Researcher: What surface of the target, dihydroneopterin aldolase from Alphaproteobacteria, does this 71-residue minibinder cover?

The target sequence is MTVTVTRHFHLEGLECACRIGAYDHERLGPQRVIIDAEIRLSGETEPQRDTLEATLNYDMIRSSILQIATSRHFDLQETLAREIFDSLAGLAGVTGVRVRTAKPEAYEDCRQIAYELSSLS

The starting binder is GRRELRRLLRELEEVLADLDPNPSDMLKILIAGVAEALELAKGGSEDALIYARKLLKIIRKVMAEYRRRNQ

Folding the sequences together gives this model.
């Protein structure tokens, strides 16, 4: 039996203050947004030594997300998610990306409204 | 109205007094957002008052959650 091995980083539950929403009342200030990301990495970039220089600096995953999410007002979760997706997809050694954005405070009667953009299967 | 605005201003003062010395970046930004919204509400914006009320509630919830995680 042949086993395919894949490599992934996961960033889960990143809390951001993000200006988001298309309605006028949503332009008054930031909202709490929860962001998850999954990054698939090339097998060719697997570290050959146990050193920080041999791996993707996963601090860049968090910093790229925060830089985008706090940069400006977004009308749509789709636009925010696309910009994050494209930024992460551009990191060295990345072969796939999943981004999920969630607004846990949008409604009183559900936990959240979330959007997911993914090149992963 | 004016009574709720005064109450929310007092709530913001309480939040500021209760903050940890190094609050999260998210909390800093949300608190600044409430302060800005309350200034708009002084001018009569009901939407700003509603936003500030909801956001203060969220801030208190997040602060309580952080305290539980640090216990």
């Amino acid at each position: 039996m042949t086993v395919t091995v894949t490599r992934h980083f996961h960033l889960e539950g990143l809390e951001c203050a993000c200006r988001i929403g298309a309605y006028d009342h949503e332009r008054l200030g930031p909202q709490r947004v929860i962001i998850d990301a999954e990054i698939r990495l090339s097998g060719e970039t697997e570290p050959q030594r146990d050193t920080l220089e041999a791996t993707l600096n996963y601090d860049m995953i968090r910093s790229s997300i925060l830089q985008i999410a706090t940069s400006r007002h977004f009308d749509l979760q789709e636009t925010l998610a696309r910009e994050i997706f494209d930024s992460l997809a551009g990191l060295a050694g990345v072969t796939g990306v999943r981004v999920r954005t969630a607004k846990p405070e949008a409604y009183e009667d559900c936990r959240q409204i979330a959007y997911e953009l993914s090149s992963l299967s | 109205g004016r009574r709720e605005l005064r109450r929310l201003l007092r709530e913001l003062e309480e939040v500021l007094a209760d903050l940890d010395p190094n609050p999260s970046d998210m909390l800093k930004i949300l608190i600044a957002g409430v302060a800005e919204a309350l200034e708009l509400a002084k001018g009569g914006s009901e939407d700003a008052l509603i936003y500030a009320r909801k956001l203060l509630k969220i801030i208190r919830k997040v602060m309580a959650e952080y305290r539980r995680r640090n216990q």

Modeller: It covers two strand segments, E15 to A17 and Q31 to R32, the helical residues D24, H25 and L28, and loops at G29 to P30 and around E105. From binder helix 2, M26, I29 and L30 gather around target A17. Along helix 3, binder Y51 lies against target L28 and G29, while binder K61 forms a salt bridge with target E105. All structures and binding effects here are computed, not measured.

Researcher: What does I to S at position 58 do?

Modeller: Predicted binding is stronger, and this variant becomes the parent sequence. In helix 3, isoleucine rests against target E105. Serine keeps that contact and adds a hydrogen bond to target R32. Either its smaller size or its hydroxyl may suit this charged patch, though contacts also shift elsewhere.

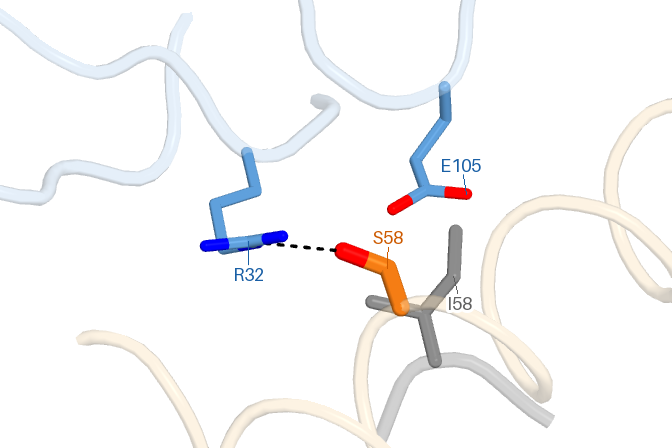
I to S at binder position 58, with the old side chain gray, the new one orange, and target R32 and E105 blue. Here and below, any dashes link polar atoms that lie close in one sampled model; the text counts only contacts that most of the models share.

Researcher: How about L to I at position 30, with K to G at position 61?

Modeller: The pair ranks worse, so the parent sequence stays. Binder position 30 trades target P30 for R32, and glycine loses the lysine's salt bridge to target E105. Glycine also tends to destabilize helices, but this variant cannot separate the two mutations.

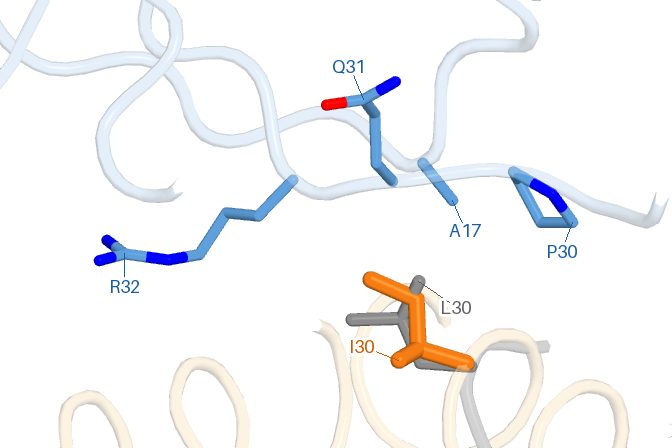
L to I at position 30, beside target A17, P30, Q31 and R32.

Researcher: And I to A at position 29, with S to V at position 58?

Modeller: Predicted affinity is higher, and both mutations carry forward. Alanine only grazes target A17, where isoleucine made firmer contact. Valine gives up the hydrogen bond but sits against both target R32 and E105. Elsewhere, binder K54 gains a hydrogen bond to the target E105 backbone, and binder E65 a salt bridge with target R32. Neither mutation can take the credit alone.

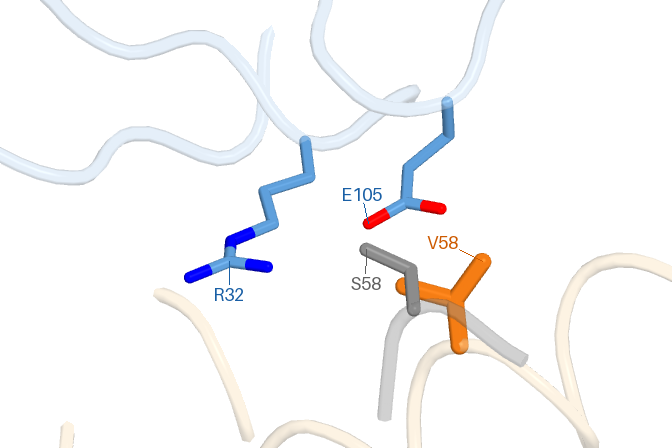
S to V at position 58, with target R32 and E105.

Researcher: What happens with L to Y at position 30?

Modeller: It ranks far worse. Leucine touches target A17, P30 and Q31. Tyrosine swaps Q31 for R32 and hydrogen-bonds to the target C16 backbone, but binder M26 and V62 both lose contact with target R32, and binder K54 loses its hydrogen bond. The large ring may disturb the surrounding fit.

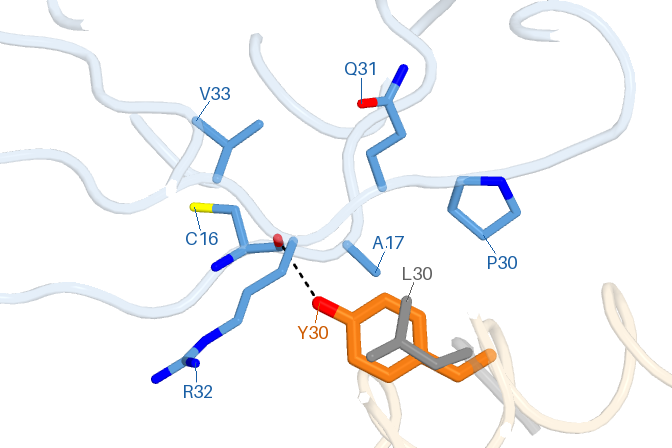
L to Y at position 30, among target C16, A17 and P30 to V33.

Researcher: And L to M at position 30?

Modeller: Predicted binding is weaker. Methionine merely brushes target A17, P30 and R32, whereas leucine sits snugly on the surface. Being hydrophobic is apparently not enough, and a flexible, unbranched chain may fill this spot poorly.

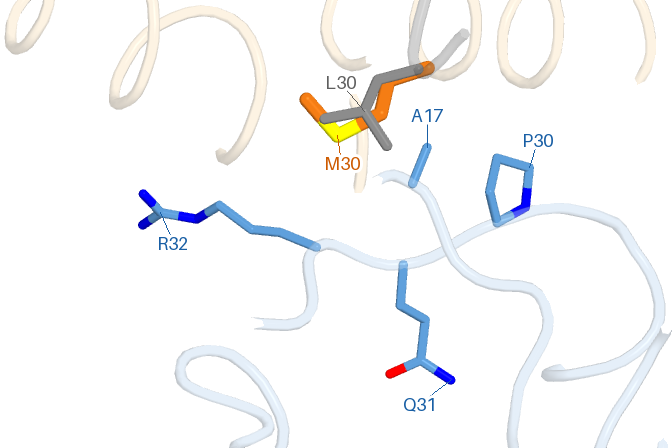
L to M at position 30, near target A17, P30, Q31 and R32.

Researcher: What about K to H at position 54, with V to Y at position 62?

Modeller: Together they are predicted to diminish binding sharply. Histidine loses the lysine's hydrogen bond to the target E105 backbone, while tyrosine contacts target R32 as valine does. The lost bond or the added bulk on helix 3 could be responsible, and neither mutation is kept.

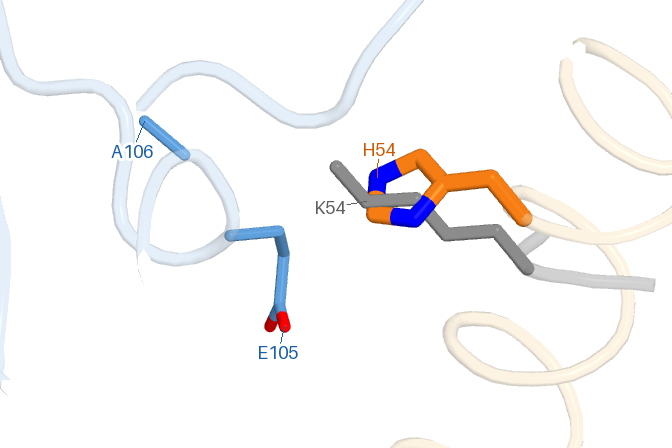
K to H at position 54, with target E105 and A106.

Researcher: How does D to Y at position 47 fare?

Modeller: Predicted affinity is much lower. The aspartate, early in helix 3, hardly reaches target L28, while tyrosine leans on target H25. An added contact need not help, and the contacts do not explain this drop.

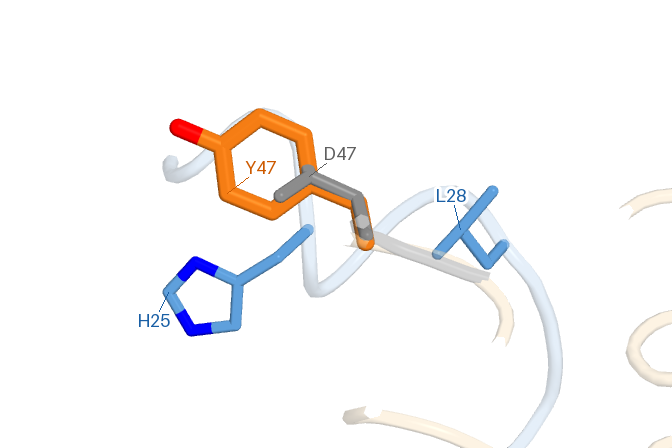
D to Y at position 47, beside target H25 and L28.

Researcher: And A to T at position 48?

Modeller: It ranks about the same, so alanine stays. Both side chains only skim target L28, which suggests that this helix 3 position has room for a small addition but gains nothing from this one.

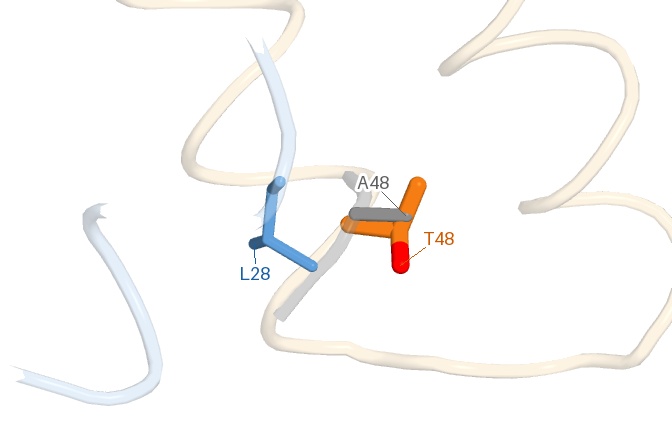
A to T at position 48, near target L28.

Researcher: What does D to F at position 47 give?

Modeller: Much weaker predicted binding. The variant has no reliable placement on the target, so its contacts cannot be read. Both aromatic replacements fare badly, perhaps because a small charged residue suits the start of this helix better than a ring does.

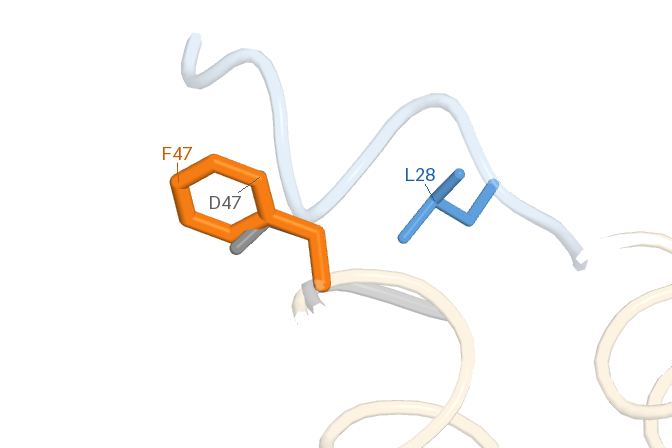
D to F at position 47, overlaid on the parent sequence's pose near target L28.

Researcher: How about S to N at position 45?

Modeller: Predicted affinity is essentially unchanged, and serine stays. This binder loop residue has no lasting target contact, and asparagine only just reaches target L28, probably too lightly to matter.

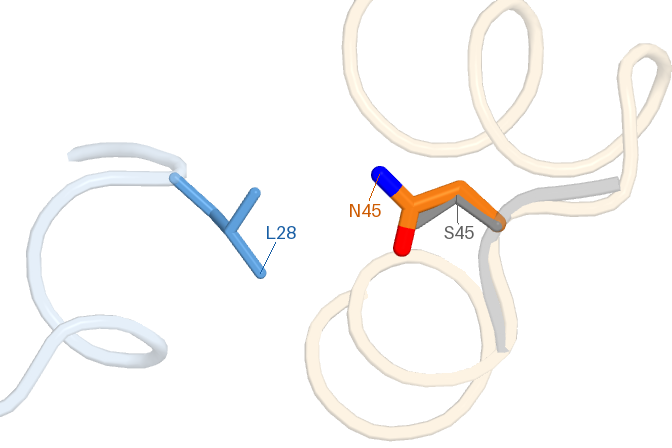
S to N at position 45, with target L28.

Researcher: And V to N at position 58?

Modeller: That ranks worse. Asparagine keeps the contact with target E105 but loses valine's contact with R32. The starting isoleucine also lacks it, so engaging both target residues, as serine and valine do, may matter more than polarity.

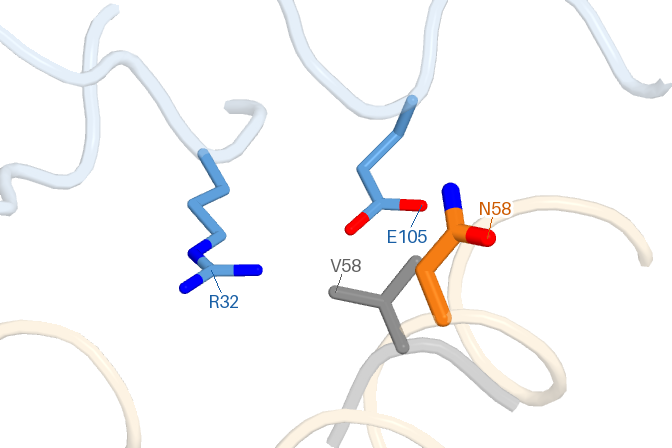
V to N at position 58, beside target R32 and E105.

Researcher: What about R to K at position 67?

Modeller: The ranking holds about level, and arginine stays. Neither side chain makes a consistent target contact from this part of helix 3, and the positive charge is preserved.

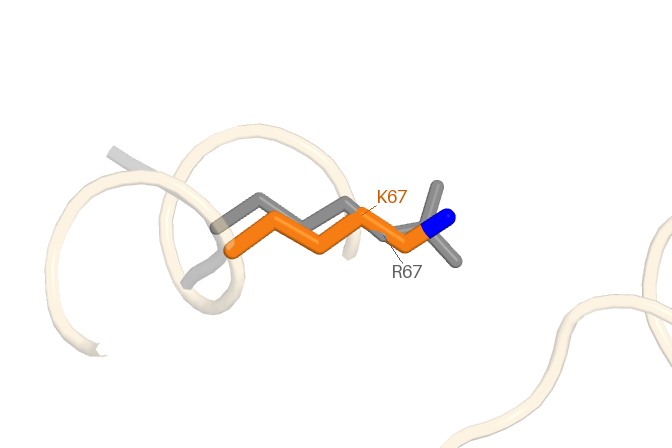
R to K at position 67, with no target residue close enough to draw.

Researcher: What comes of L to R at position 30?

Modeller: Predicted binding is far weaker, and the binding arrangement becomes uncertain. A plausible reason is that a long, charged side chain replaces leucine against nonpolar target A17 and P30, close to the positive target R32.

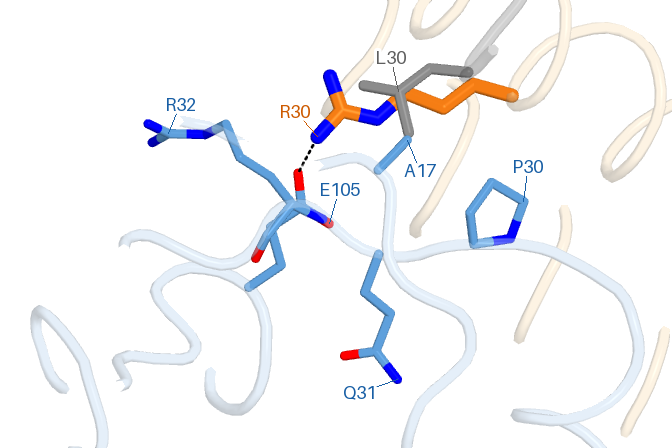
L to R at position 30, with target A17, P30, Q31, R32 and E105.

Researcher: And D to N at position 47, with Y to E at position 51?

Modeller: This variant ranks far worse, with no trustworthy pose. In the parent sequence, binder Y51 covers target L28 and G29 and hydrogen-bonds to the target P30 backbone. Glutamate offers neither the ring nor the hydroxyl donor, though the mutation at position 47 may also contribute.

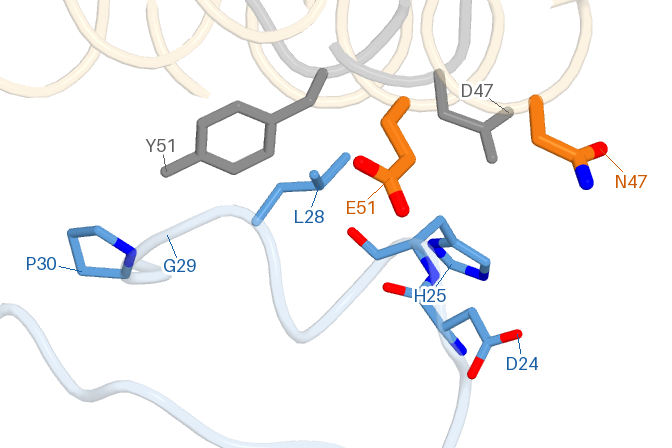
Y to E at position 51 and D to N at position 47, overlaid on the parent sequence's pose near target D24, H25 and L28 to P30.

Researcher: How does M to D at position 26 do?

Modeller: It is predicted to diminish binding greatly. Methionine spans target E15, C16, A17 and R32. Aspartate reaches only the first two and puts a negative charge beside E15. Lost packing and charge repulsion probably act together.

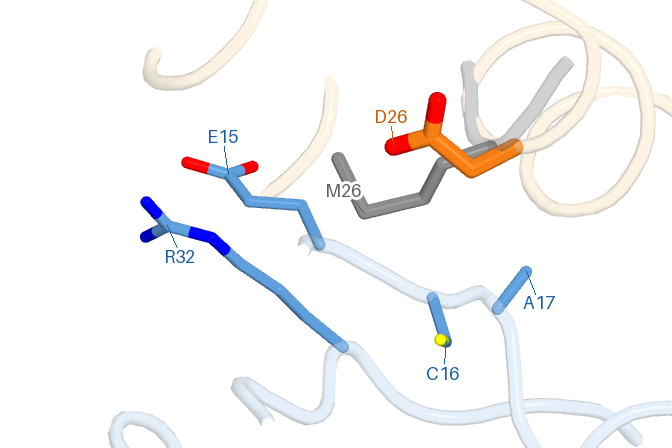
M to D at position 26, among target E15, C16, A17 and R32.

Researcher: What about D to F at position 47, with Y to L at position 51?

Modeller: Predicted affinity is far lower, and no dependable pose emerges. Leucine cannot make tyrosine's hydrogen bond to the target P30 backbone. However, binder F47 is already very unfavorable alone, so this says little about leucine itself.

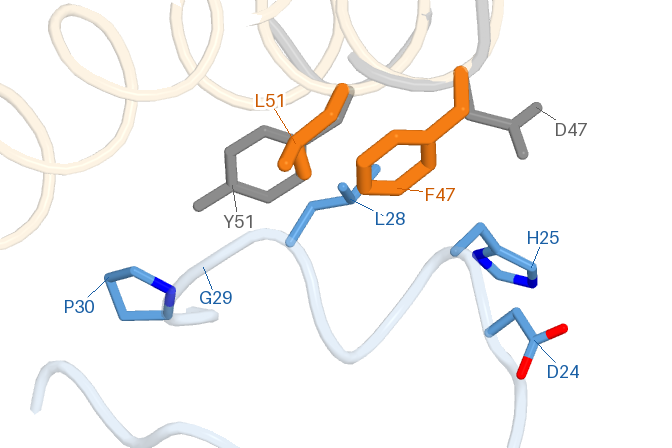
Y to L at position 51 and D to F at position 47, overlaid on the parent sequence's pose beside target D24, H25 and L28 to P30.

Researcher: And A to G at position 48, with Y to R at position 66?

Modeller: Predicted binding is weaker. Glycine grazes target L28 as alanine does, and arginine loses tyrosine's faint contact with target E15. Such small changes explain little. Glycine may loosen helix 3, but its effect is not isolated.

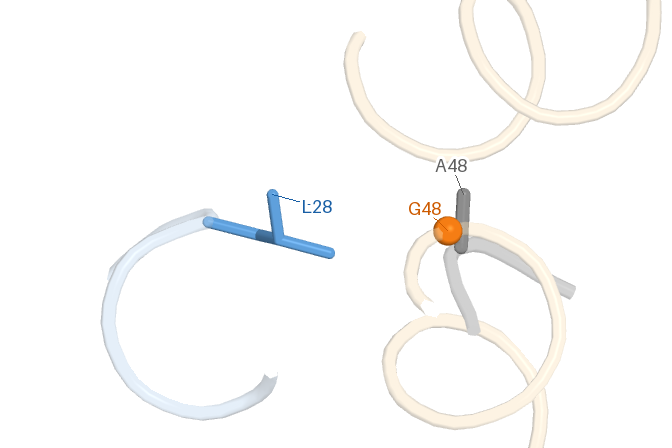
A to G at position 48, near target L28.

Researcher: What does L to I at position 30 do on its own?

Modeller: It is predicted to boost binding and joins the parent sequence. Isoleucine keeps target Q31 and exchanges A17 and P30 for R32. Binder D47 now meets target D24 and H25, while binder V58 loses target R32. Branching nearer the backbone may fit this strand better. The result also points to glycine at position 61 as the liability in the earlier pair, although the parent sequence has since changed.

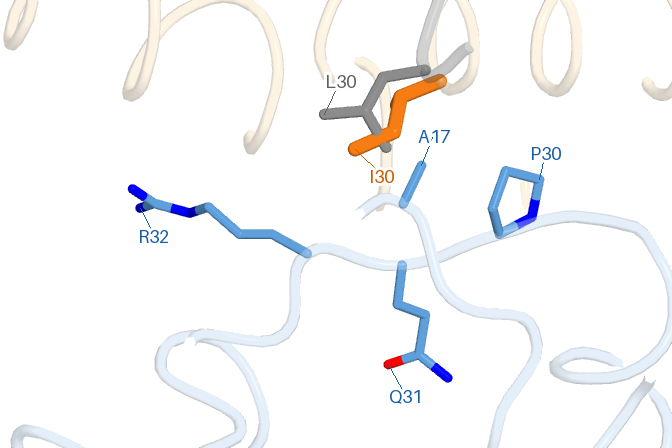
L to I at position 30, with target A17, P30, Q31 and R32.

Researcher: And I to Q at position 30?

Modeller: It ranks far worse, so isoleucine stays. Isoleucine lies against target Q31 and R32, whereas the glutamine variant cannot be placed with confidence. This fits a preference for a branched, nonpolar side chain here.

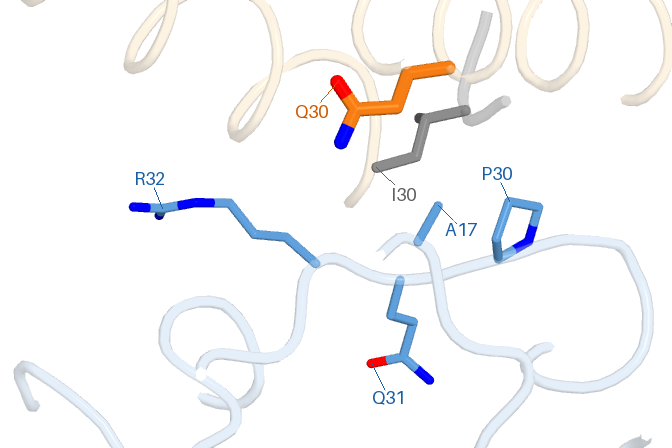
I to Q at position 30, beside target A17, P30, Q31 and R32.

Researcher: Which variant ranks best overall?

Modeller: The one combining I to A at position 29, L to I at position 30 and I to V at position 58. It ranks far better than the start, with a confidently predicted interface.

Its sequence is GRRELRRLLRELEEVLADLDPNPSDMLKAIIAGVAEALELAKGGSEDALIYARKLLKVIRKVMAEYRRRNQ

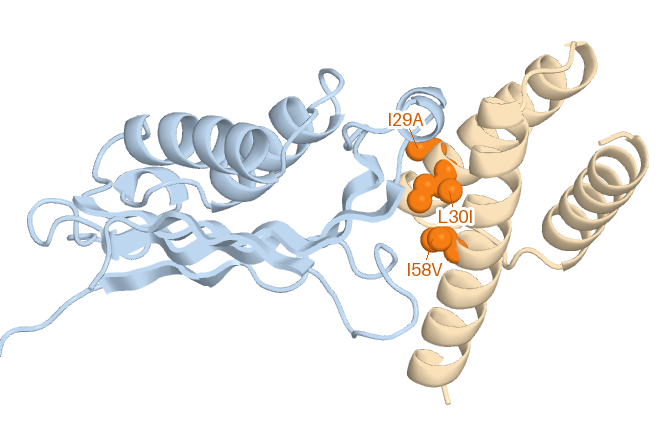
The whole final complex, with the target pale blue, the binder pale orange, and side chains that differ from the start as orange spheres.

Researcher: So what does this target want from a binder?

Modeller: The predictions favor nonpolar side chains from helix 2 against the target strands: a long methionine at position 26, and isoleucine, ahead of leucine, at position 30. On helix 3 they favor a compact valine at position 58 beside target E105, and aspartate over an aromatic ring at position 47, despite the nearby negative target D24.

The best variant also keeps binder Y51 across target L28 to P30 and binder V62 against target R32. Salt bridges link binder K57, K61, E65 and R69 to target E108, E105, R32 and E15, respectively. No variant tests these binder residues singly, so their individual worth is less certain.

Mild mutations at binder positions 45, 48 and 67 make little predicted difference. The predictions disfavor aspartate at position 26, asparagine at position 58, and aromatic, polar, charged or unbranched side chains at position 30, as well as the paired mutations that remove binder Y51 or K54 or put glycine into helix 3.